# A nanobody against a GNAT family acetyltransferase

The site on this GNAT family acetyltransferase from Gammaproteobacteria poses a mixed chemical problem. Methionines, valines and a tyrosine offer nonpolar surface, while nearby glutamines, charged side chains and exposed backbone groups need polar partners if they are to give up their water. A binder has to accommodate both kinds of chemistry at once.

Target sequence: MTPDFTIREAILKDVPAIAVLGRATYKEHFSDIWHNIDSFLDADFTHDAIESCINSPSSHRYLLALKSDVLIGFAKLNINSELKDMGKLCIELQKIYVKKDNVGNNLGSVLLHKVMELALALGSKYVWLDVLKNNVQAQRFYQRHQFSIVDEIPYKTDKYELGMFVMVKMLEK

Starting nanobody (VHH), 115 residues: QVQLQESGGGLVQAGGSLRLSCAASGSVFDNNIMTWYRQAPGKQREWVATMNSEGDTLYASSVEGRFTLSRDNAKNTVYLQMNSLKPEDTAVYYCNLQQEEGFYWGQGTQVTVSS

Backbone model:
């Protein structure tokens, strides 16, 4: 099977597209856990926030998925992130978003595979993430990709007190 | 389609040792993750240690240096060697197997560490 999309790292011209897709995708999936979701989005999905990350490639990376030059998904990595209390240099998968009309293309798995390739190329043995405890579908997705639950942490919105699982994958050569 | 059976729990004095086993039967794939969790009464389930099919391990900081995972892939069995046991290690220990099509739990084995 030949996918009709490409994966590449972000550059500054991609900032507006990342902001638009990130805000739209977060609203689509998480609007019901916030009273004022725009307050959250204005902290994380501004042009300035994304631009700052792209300008700091030793600390942050964005991987983009594009179909005919249109952004259809992305992953955001934090580099040299320490998994709590383990003293280990890790890659955090902070965000992985896929436009809904492209879910059936296996795009999430392709992006996650590219994340693992990049993490290995950067010399990391681990990738970690957090995921809402009520997001069973995402948990299953990560578990199929050999992530294990290693912690629970609190997470609060302006509407609910929720929990998150911390999940980790030990990378293979 | 996979069944897990824990064994090896019991009562032990602080400073002692126990060896837990988790045997998997049924449709066990070569590429799997085996994990130990534990749960004390009234507390949340806590991750203890994880091993992938290649033998790489990761331990919770509360047990690192005291607990050792090993596995026998031919028998689909994981072992948790628990040394220098403390009263805080008292819990029901659960084995978990993760593979592409499924996520499976054992029934648990009680470990009680007396002071």
């Amino acid at each position: 099977m030949t996918p009709d999309f490409t994966i590449r790292e972000a550059i500054l011209k991609d900032v507006p597209a990342i902001a638009v897709l990130g805000r739209a995708t977060y609203k689509e999936h998480f609007s019901d856990i916030w009273h004022n979701i725009d307050s959250f989005l204005d902290a994380d999905f501004t042009h300035d926030a994304i631009e700052s990350c792209i300008n700091s490639p030793s600390s942050h990376r964005y991987l983009l998925a594009l179909k005919s030059d249109v952004l259809i998904g992305f992953a955001k990595l934090n580099i040299n992130s320490e998994l709590k209390d383990m003293g280990k240099l890790c890659i955090e998968l902070q965000k992985i978003y896929v436009k809904k009309d492209n879910v059936g293309n296996n795009l999430g798995s392709v992006l996650l595979h590219k994340v693992m390739e990049l993490a290995l190329a950067l010399g990391s043995k681990y990738v970690w993430l957090d995921v809402l405890k009520n997001n069973v579908q995402a948990q299953r997705f990560y578990q199929r990709h050999q992530f294990s639950i290693v912690d629970e942490i609190p997470y609060k919105t302006d509407k609910y007190e929720l929990g998150m699982f911390v999940m980790v994958k030990m990378l293979e050569k | 389609q996979v069944q897990l059976q824990e064994s090896g729990g019991g009562l032990v004095q602080a400073g002692g040792s126990l060896r837990l086993s988790c045997a998997a039967s049924g449709s066990v794939f070569d590429n799997n993750i085996m994990t130990w969790y534990r749960q004390a009464p009234g507390k949340q389930r806590e991750w203890v240690a994880t091993m992938n099919s290649e033998g790489d391990t990761l331990y919770a900081s509360s047990v690192e240096g005291r607990f050792t995972l090993s596995r026998d892939n031919a028998k689909n069995t994981v072992y948790l060697q628990m040394n220098s046991l403390k009263p805080e290690d008292t819990a029901v220990y659960y084995c978990n197997l993760q593979q592409e099509e499924g996520f499976y739990w054992g029934q648990g084995t009680q470990v009680t560490v007396s002071s």

All structures and binding outcomes here are computed rather than measured. Numbering runs sequentially along each chain and follows no antibody scheme. Each round applies swaps to the nanobody and compares the result with the baseline, the best design so far.

In the starting model, the binder's CDR1 meets target Gln146, and CDR2 lies against target Met170 and its surroundings. From the framework, Tyr37 hydrogen-bonds to the backbone of target Ile149 and Trp47 rests on target Val150. In CDR3, Gln98 bonds to the backbone of target Gln143 and Phe147.

## CDR1 and CDR2 along the target's strands

Round 1. Once I33L+T35R is made, the predicted interaction with the target is undermined. In the baseline's CDR1, Ile33 rests against target Gln146 and Thr35 grazes target Ser148. The variant has no reliable pose, so its contacts cannot be read. A long, charged arginine may fit poorly where a small threonine sits, though the leucine could also contribute. The starting design remains the baseline.

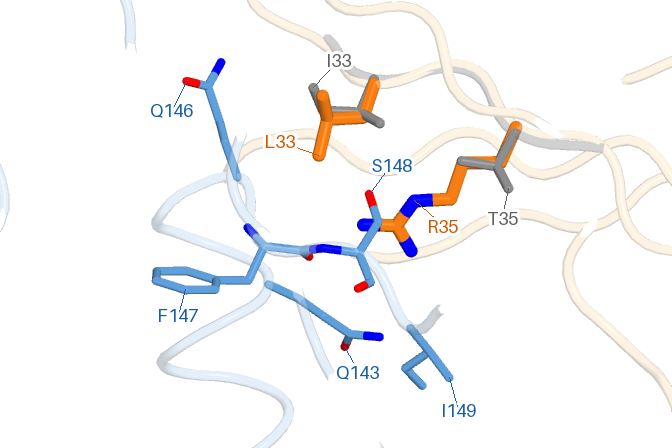
I33L+T35R laid onto the earlier pose near target Gln146 and Ser148, with old side chains in gray, new ones in orange and target residues in blue. Here and below, any dashes link polar atoms that lie close in one sampled model; only those that persist from model to model count as bonds in the text.

Round 2. Here E54Y+L58I is examined, and predicted binding is diminished by it. Binder Glu54 sits close to the like charge of target Glu172, while binder Leu58 lies on a largely hydrophobic patch of target Met86, Lys88, Tyr126, Val168 and Met170. Tyrosine removes the charge but adds bulk, and isoleucine branches closer to the backbone than leucine does. Either could explain why no dependable pose emerges. Neither is kept.

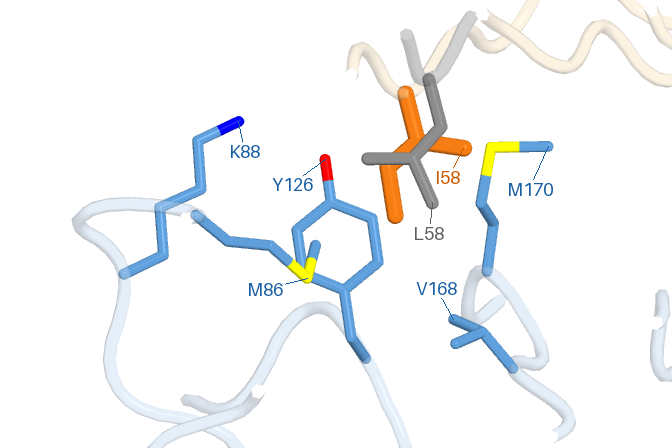
L58I beside target Met86, Lys88, Tyr126, Val168 and Met170.

Round 3. The D56E+L58I variant is predicted to show much weaker binding than the baseline. Asp56, in CDR2, only brushes target Met170, and glutamate extends the same charge by one carbon. The model again fails to place the binder with confidence. Isoleucine at 58 is common to this round and the previous one, which casts suspicion on its shape without isolating it. The pair is dropped.

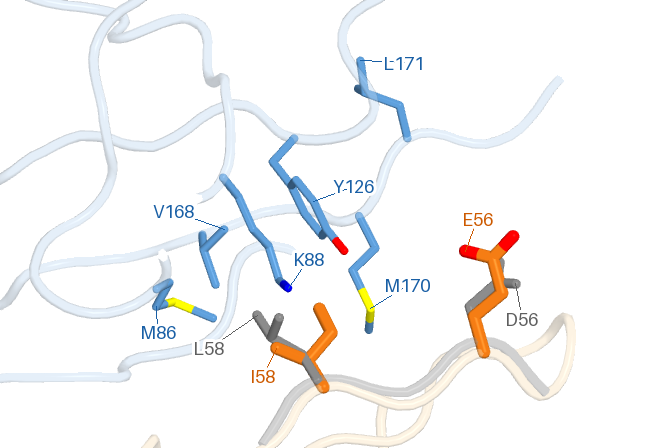
D56E+L58I laid onto the earlier pose, with target Met86, Tyr126, Met170 and Leu171.

Round 4. Taken as a pair, N31Y+E54S appears to favor binding in the prediction. Binder Asn31 gives up a hydrogen bond to target Gln146, and the tyrosine makes only light contact with that residue and target Glu172. At binder position 54, serine replaces a carboxylate facing Glu172 with a hydroxyl that hydrogen-bonds to it. Trading repulsion for a bond is a plausible source of the gain, although the swaps are not separated. Both enter the baseline.

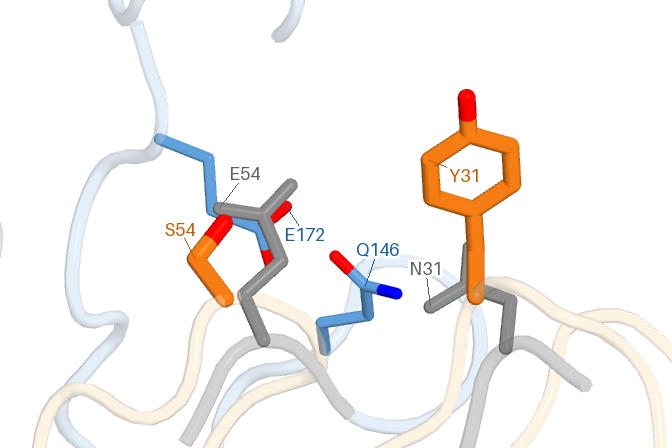
N31Y+E54S with target Gln146 and Glu172.

## The hydrophobic patch and the helix facing CDR3

Round 5. For L58M+F103Q, predicted binding to the target is higher. Binder Met58 keeps the leucine's contacts with target Met86, Tyr126 and Met170, and touches Val168 in place of Lys88. Its flexible, unbranched chain may settle more easily into this uneven patch. In CDR3, Phe103 lies against target Gln143, whereas the more polar Gln103 only skims it. Binder Ser61 also gains a hydrogen bond to target Asp85. The credit cannot be divided, and both swaps are carried forward.

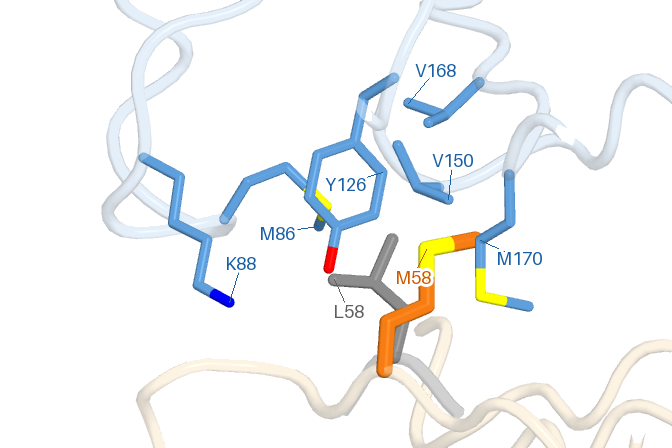
L58M among target Met86, Lys88, Tyr126, Val150, Val168 and Met170.

Round 6. In silico, T57V+E100D should not appreciably alter predicted affinity for the target. Both binder positions are marginal: residue 57 grazes target Met170 before and after, and residue 100 stays in light contact with target Arg144. Binder Glu101 gains a salt bridge to Arg144, but the Ser61 bond disappears, as does the packing of binder Thr50 on target Met170 and of binder Asn52 on target Glu172. Gains and losses may cancel. The baseline is unchanged.

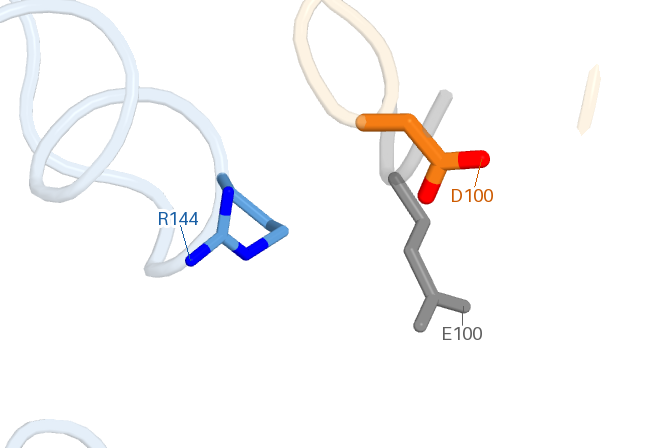
E100D beside target Arg144.

## The polar contacts from Gln143 to Glu172

Round 7. Once I33T+S54E is made, the predicted interaction is preserved at about the baseline level. Threonine retains the branched shape of binder Ile33 and adds a hydroxyl, turning a packing contact with target Gln146 into a hydrogen bond. Meanwhile, binder position 54 loses its bond to target Glu172 and again presents a like charge. One reading is that a helpful swap offsets a harmful one. The pair is not adopted.

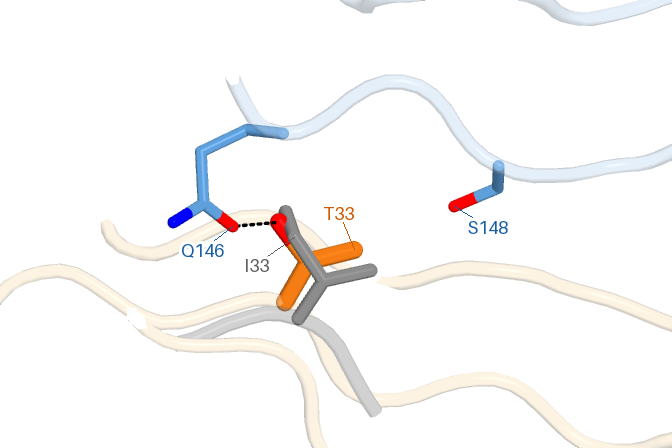
I33T with target Gln146 and Ser148.

Round 8. Here T50H+Q98K is examined, and predicted binding is greatly diminished by it. Binder Thr50 lies against target Met170, and binder Gln98 bonds to the backbone of target Gln143 and Phe147. Histidine needs more room than threonine, and lysine cannot reproduce an amide's arrangement of donor and acceptor. With no trustworthy pose for the variant, either remains a possible cause, and both are discarded.

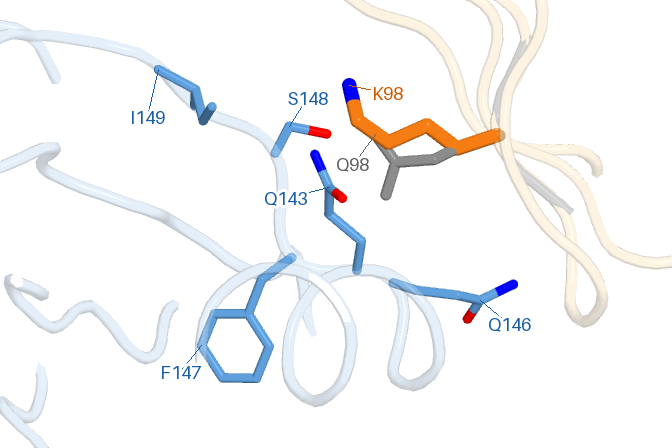
Q98K laid onto the earlier pose near target Gln143, Gln146 and Phe147.

Round 9. The I33T+S54D variant is expected to show binding on par with the baseline. This time binder Thr33 only brushes target Gln146 and Ser148, and Asp54 puts a negative charge by target Glu172. Binder Tyr31 gains a hydrogen bond to target Lys169 and packs against Glu172, and binder Thr35 bonds to target Ser148. The Ser61 bond and the bond from binder Gln98 to target Phe147 are lost. An acid at 54 thus seems tolerable, at least alongside Thr33. The baseline stands.

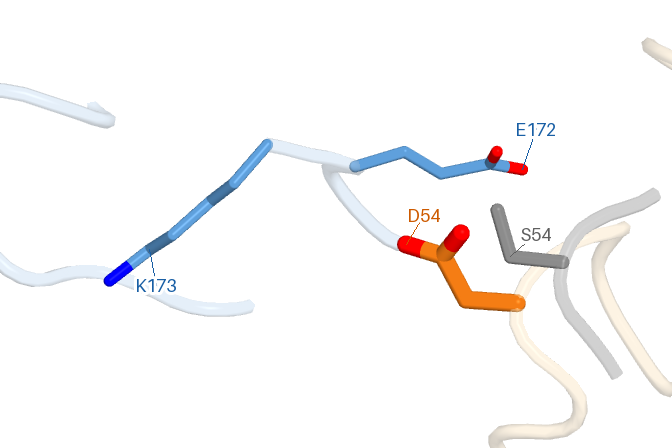
S54D next to target Glu172 and Lys173.

Round 10. Taken together, T35S+D56E appears to disfavor binding strongly in the prediction. The swaps are conservative, removing one methyl group and adding one methylene. The original residues are also only lightly engaged, binder Thr35 with target Ser148 and binder Asp56 with target Met170 and Leu171. These contacts do not explain why a credible pose is lost, though D56E also features in round 3. Neither swap is retained.

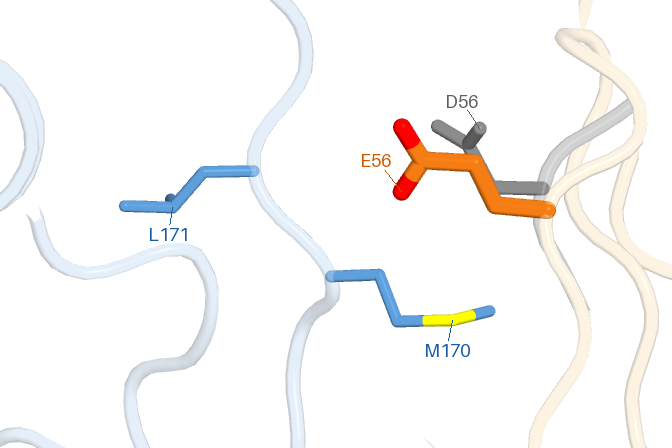
D56E near target Met170 and Leu171.

## The patch around Met170 and the backbone near Phe147

Round 11. For M58I+Q103R, predicted binding is far lower. Binder Met58 spans target Met86, Tyr126, Val168 and Met170, while binder Gln103 just reaches target Gln143. Arginine would bring positive charge toward a helix that already carries target Arg144. Isoleucine at 58, however, has now accompanied an unresolved pose with three different partner swaps, suggesting that branching near the backbone suits this position poorly. The baseline stays.

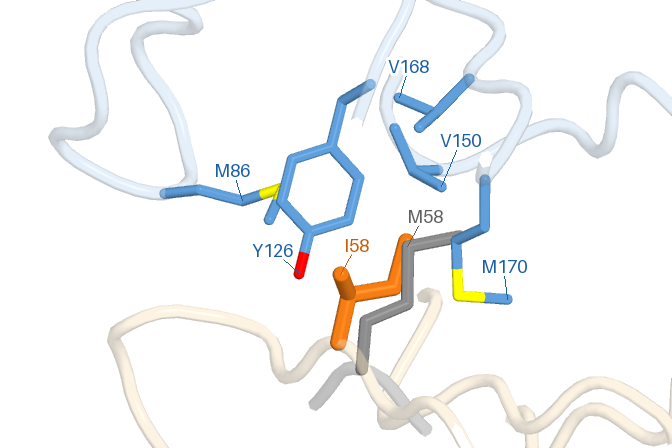
M58I with target Met86, Tyr126, Val150, Val168 and Met170.

Round 12. In silico, T57V+M58F should lower predicted affinity sharply. Binder Thr57 merely skirts target Tyr126 and Met170, and valine there is tolerated in round 6. Phenylalanine at 58 is therefore the likelier reason that the variant finds no convincing pose. Its rigid ring may be unable to follow the surface that methionine covers, so hydrophobicity alone seems insufficient. The pair is set aside.

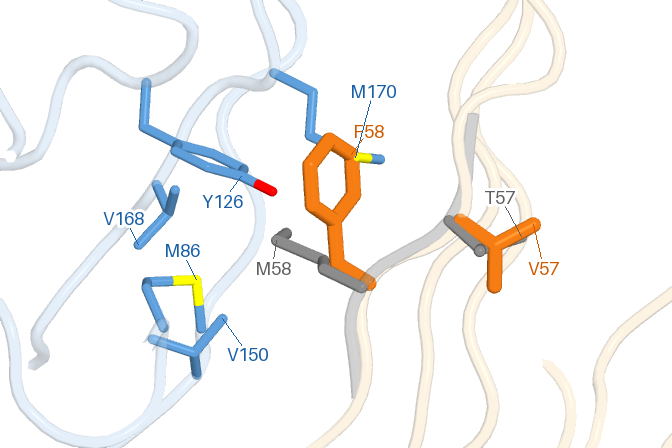
T57V+M58F laid onto the earlier pose, with target Met86, Tyr126, Val168 and Met170.

Round 13. Once Y59G+Q98D is made, the predicted interaction is severely undermined, and the pose becomes uncertain. Aspartate is shorter than binder Gln98 and has no side-chain donor to offer the backbone carbonyls around target Gln143 and Phe147. Binder Tyr59 has no lasting target contact, but glycine there could loosen the segment that holds Met58. Both explanations remain open, and neither swap is kept.

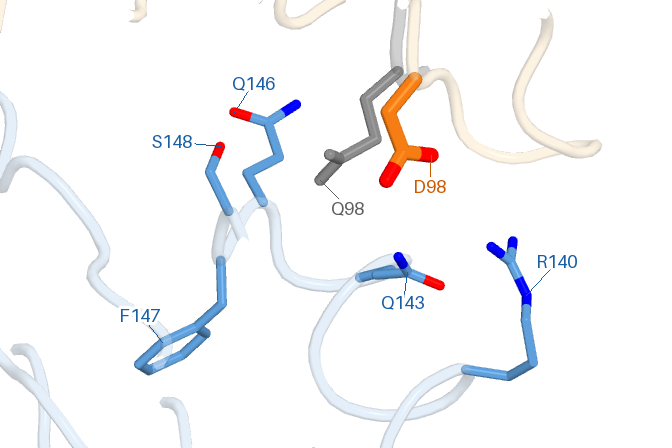
Q98D near target Arg140, Gln143, Gln146 and Phe147.

## The CDR2 and CDR1 loops against the target's surface

Round 14. Here N52S+D56G is examined, and predicted binding is diminished by it. The binder adopts a different pose. In the baseline, its Asn52 lies against target Met170 and Glu172, and its Asp56 grazes target Met170 and Leu171. Now Ser52 bonds to the backbone of target Asp85, which Gly56 also brushes. Shrinking both side chains may remove support for the original placement of CDR2. The baseline is retained.

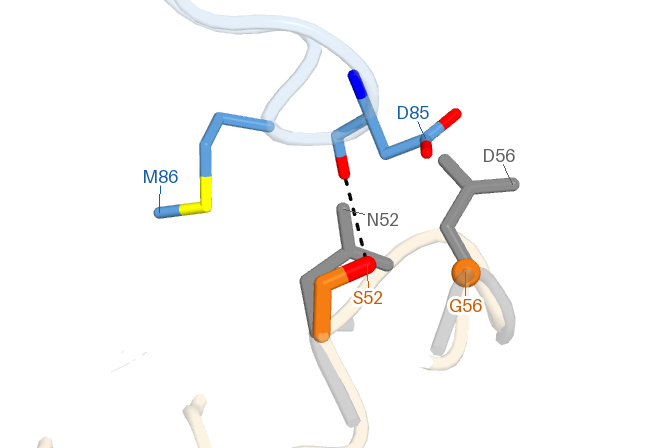
N52S+D56G near target Asp85 and Met86, with the old binder laid onto the new pose.

Round 15. The N52H+Y59H variant is predicted to show far weaker binding than the baseline. The pose shifts here too, with binder His52 resting on target Gln146, away from the asparagine's partners Met170 and Glu172. Binder residue 59 makes no consistent contact either way. Both a smaller and a larger residue at 52 now coincide with a changed pose, hinting that asparagine helps position the loop. These swaps are left behind.

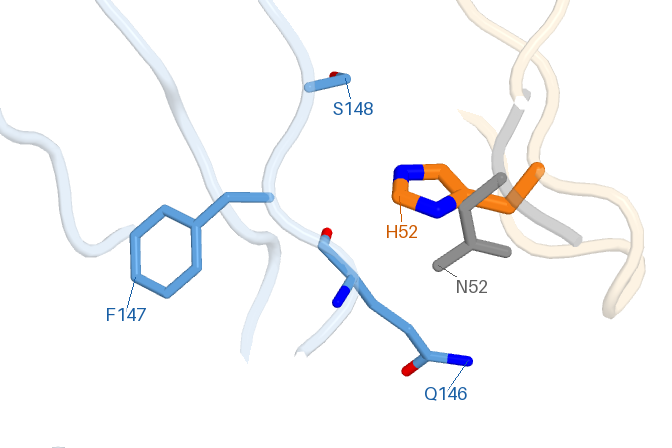
N52H near target Gln146, Phe147 and Ser148, with the old binder laid onto the new pose.

Round 16. Taken as a pair, T35L+T50R appears to disfavor binding heavily in the prediction. The small binder threonines, near target Ser148 and Met170 respectively, give way to larger residues, and the binder moves. Leu35 now packs against target Val150, and Arg50 forms a salt bridge with target Asp151. These attractive contacts belong to a different pose and apparently do not compensate for the arrangement lost. The baseline holds.

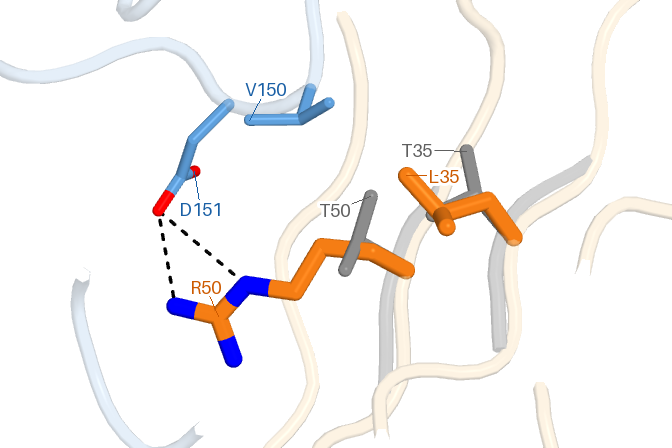
T35L+T50R with target Val150 and Asp151, the old binder laid onto the new pose.

Round 17. For T50I+D56G, predicted binding is much lower. Binder Ile50 still lies against target Met170, and Gly56 still grazes it. Binder Trp47 gains a hydrogen bond to the backbone of target Val150, while the bond from binder Ser61 to target Asp85 is lost. Such modest changes do not account for so large a drop. Extra bulk at 50 or a more flexible loop is possible, but unproven. Neither swap is adopted.

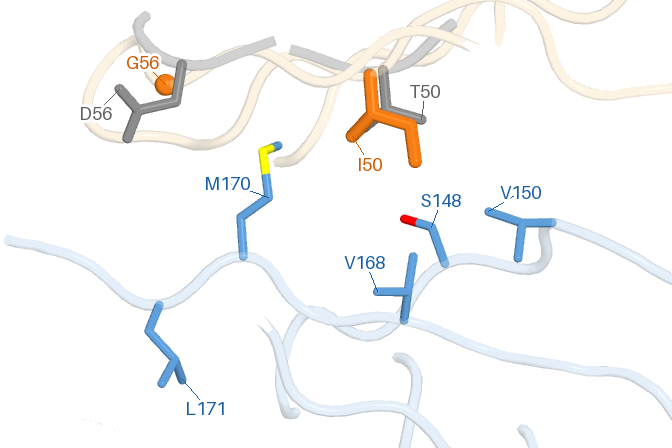
T50I+D56G with target Ser148, Val150, Val168, Met170 and Leu171.

Round 18. In silico, F29S+I33T should raise predicted affinity for the target. Where binder Ile33 only packs against target Gln146, Thr33 hydrogen-bonds to it, with a backbone hydrogen bond as well. Binder position 29 has no sustained target contact as either residue, so any effect there is probably indirect, perhaps through the shape of CDR1. The Ser61 bond is lost. Unlike in rounds 7 and 9, Thr33 is combined with Ser54, which fits the idea that acids at 54 mask its benefit, although F29S may contribute. Both swaps join the baseline.

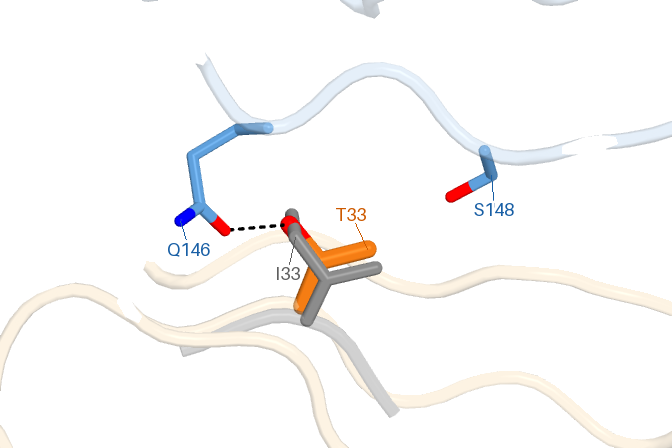
I33T beside target Gln146 and Ser148.

## The whole interface

The best design overall is that of round 18, carrying F29S+N31Y+I33T+E54S+L58M+F103Q. It is predicted to bind far better than the starting nanobody, and its interface is modelled with confidence.

Final sequence: QVQLQESGGGLVQAGGSLRLSCAASGSVSDYNTMTWYRQAPGKQREWVATMNSSGDTMYASSVEGRFTLSRDNAKNTVYLQMNSLKPEDTAVYYCNLQQEEGQYWGQGTQVTVSS

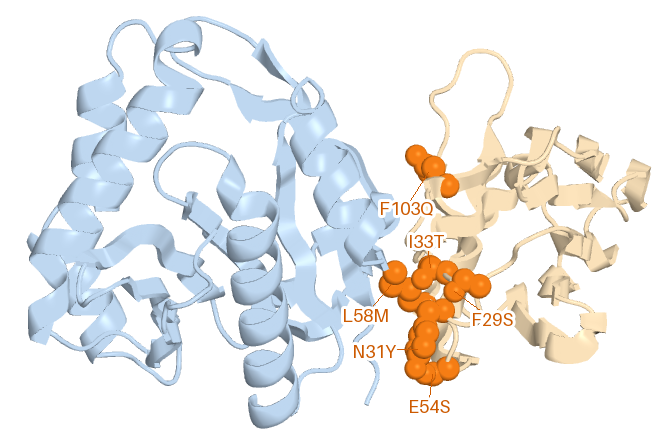
The final complex, with the target in pale blue, the binder in pale orange and the side chains that differ from the start as orange spheres.

The predictions favor a hydrophobic center with neutral hydrogen-bonding groups around it. At the center, binder position 58 suits a flexible methionine lying across target Met86, Tyr126, Val168 and Met170. Binder Trp47 covers target Met86 and Val150, while compact Thr50 and Asn52 rest on target Met170.

Around that center, the models favor hydroxyls from binder Ser53 and Ser54 toward target Glu172, and a small polar threonine at 33 toward target Gln146. Binder Tyr37 and Gln98 hold the target's backbone, the first at Ile149 and the second at Gln143 and Phe147. Binder Gln103 adds a hydrogen bond to target Gln143.

The predictions discourage isoleucine or phenylalanine at binder position 58, larger residues at 50, charge at 98, and replacement of Thr35, Asn52 or Asp56. An acid at 54 is tolerated but appears less suitable than serine. Because every swap is tested with a partner, these preferences are inferences, and the best supported is the one against isoleucine at 58.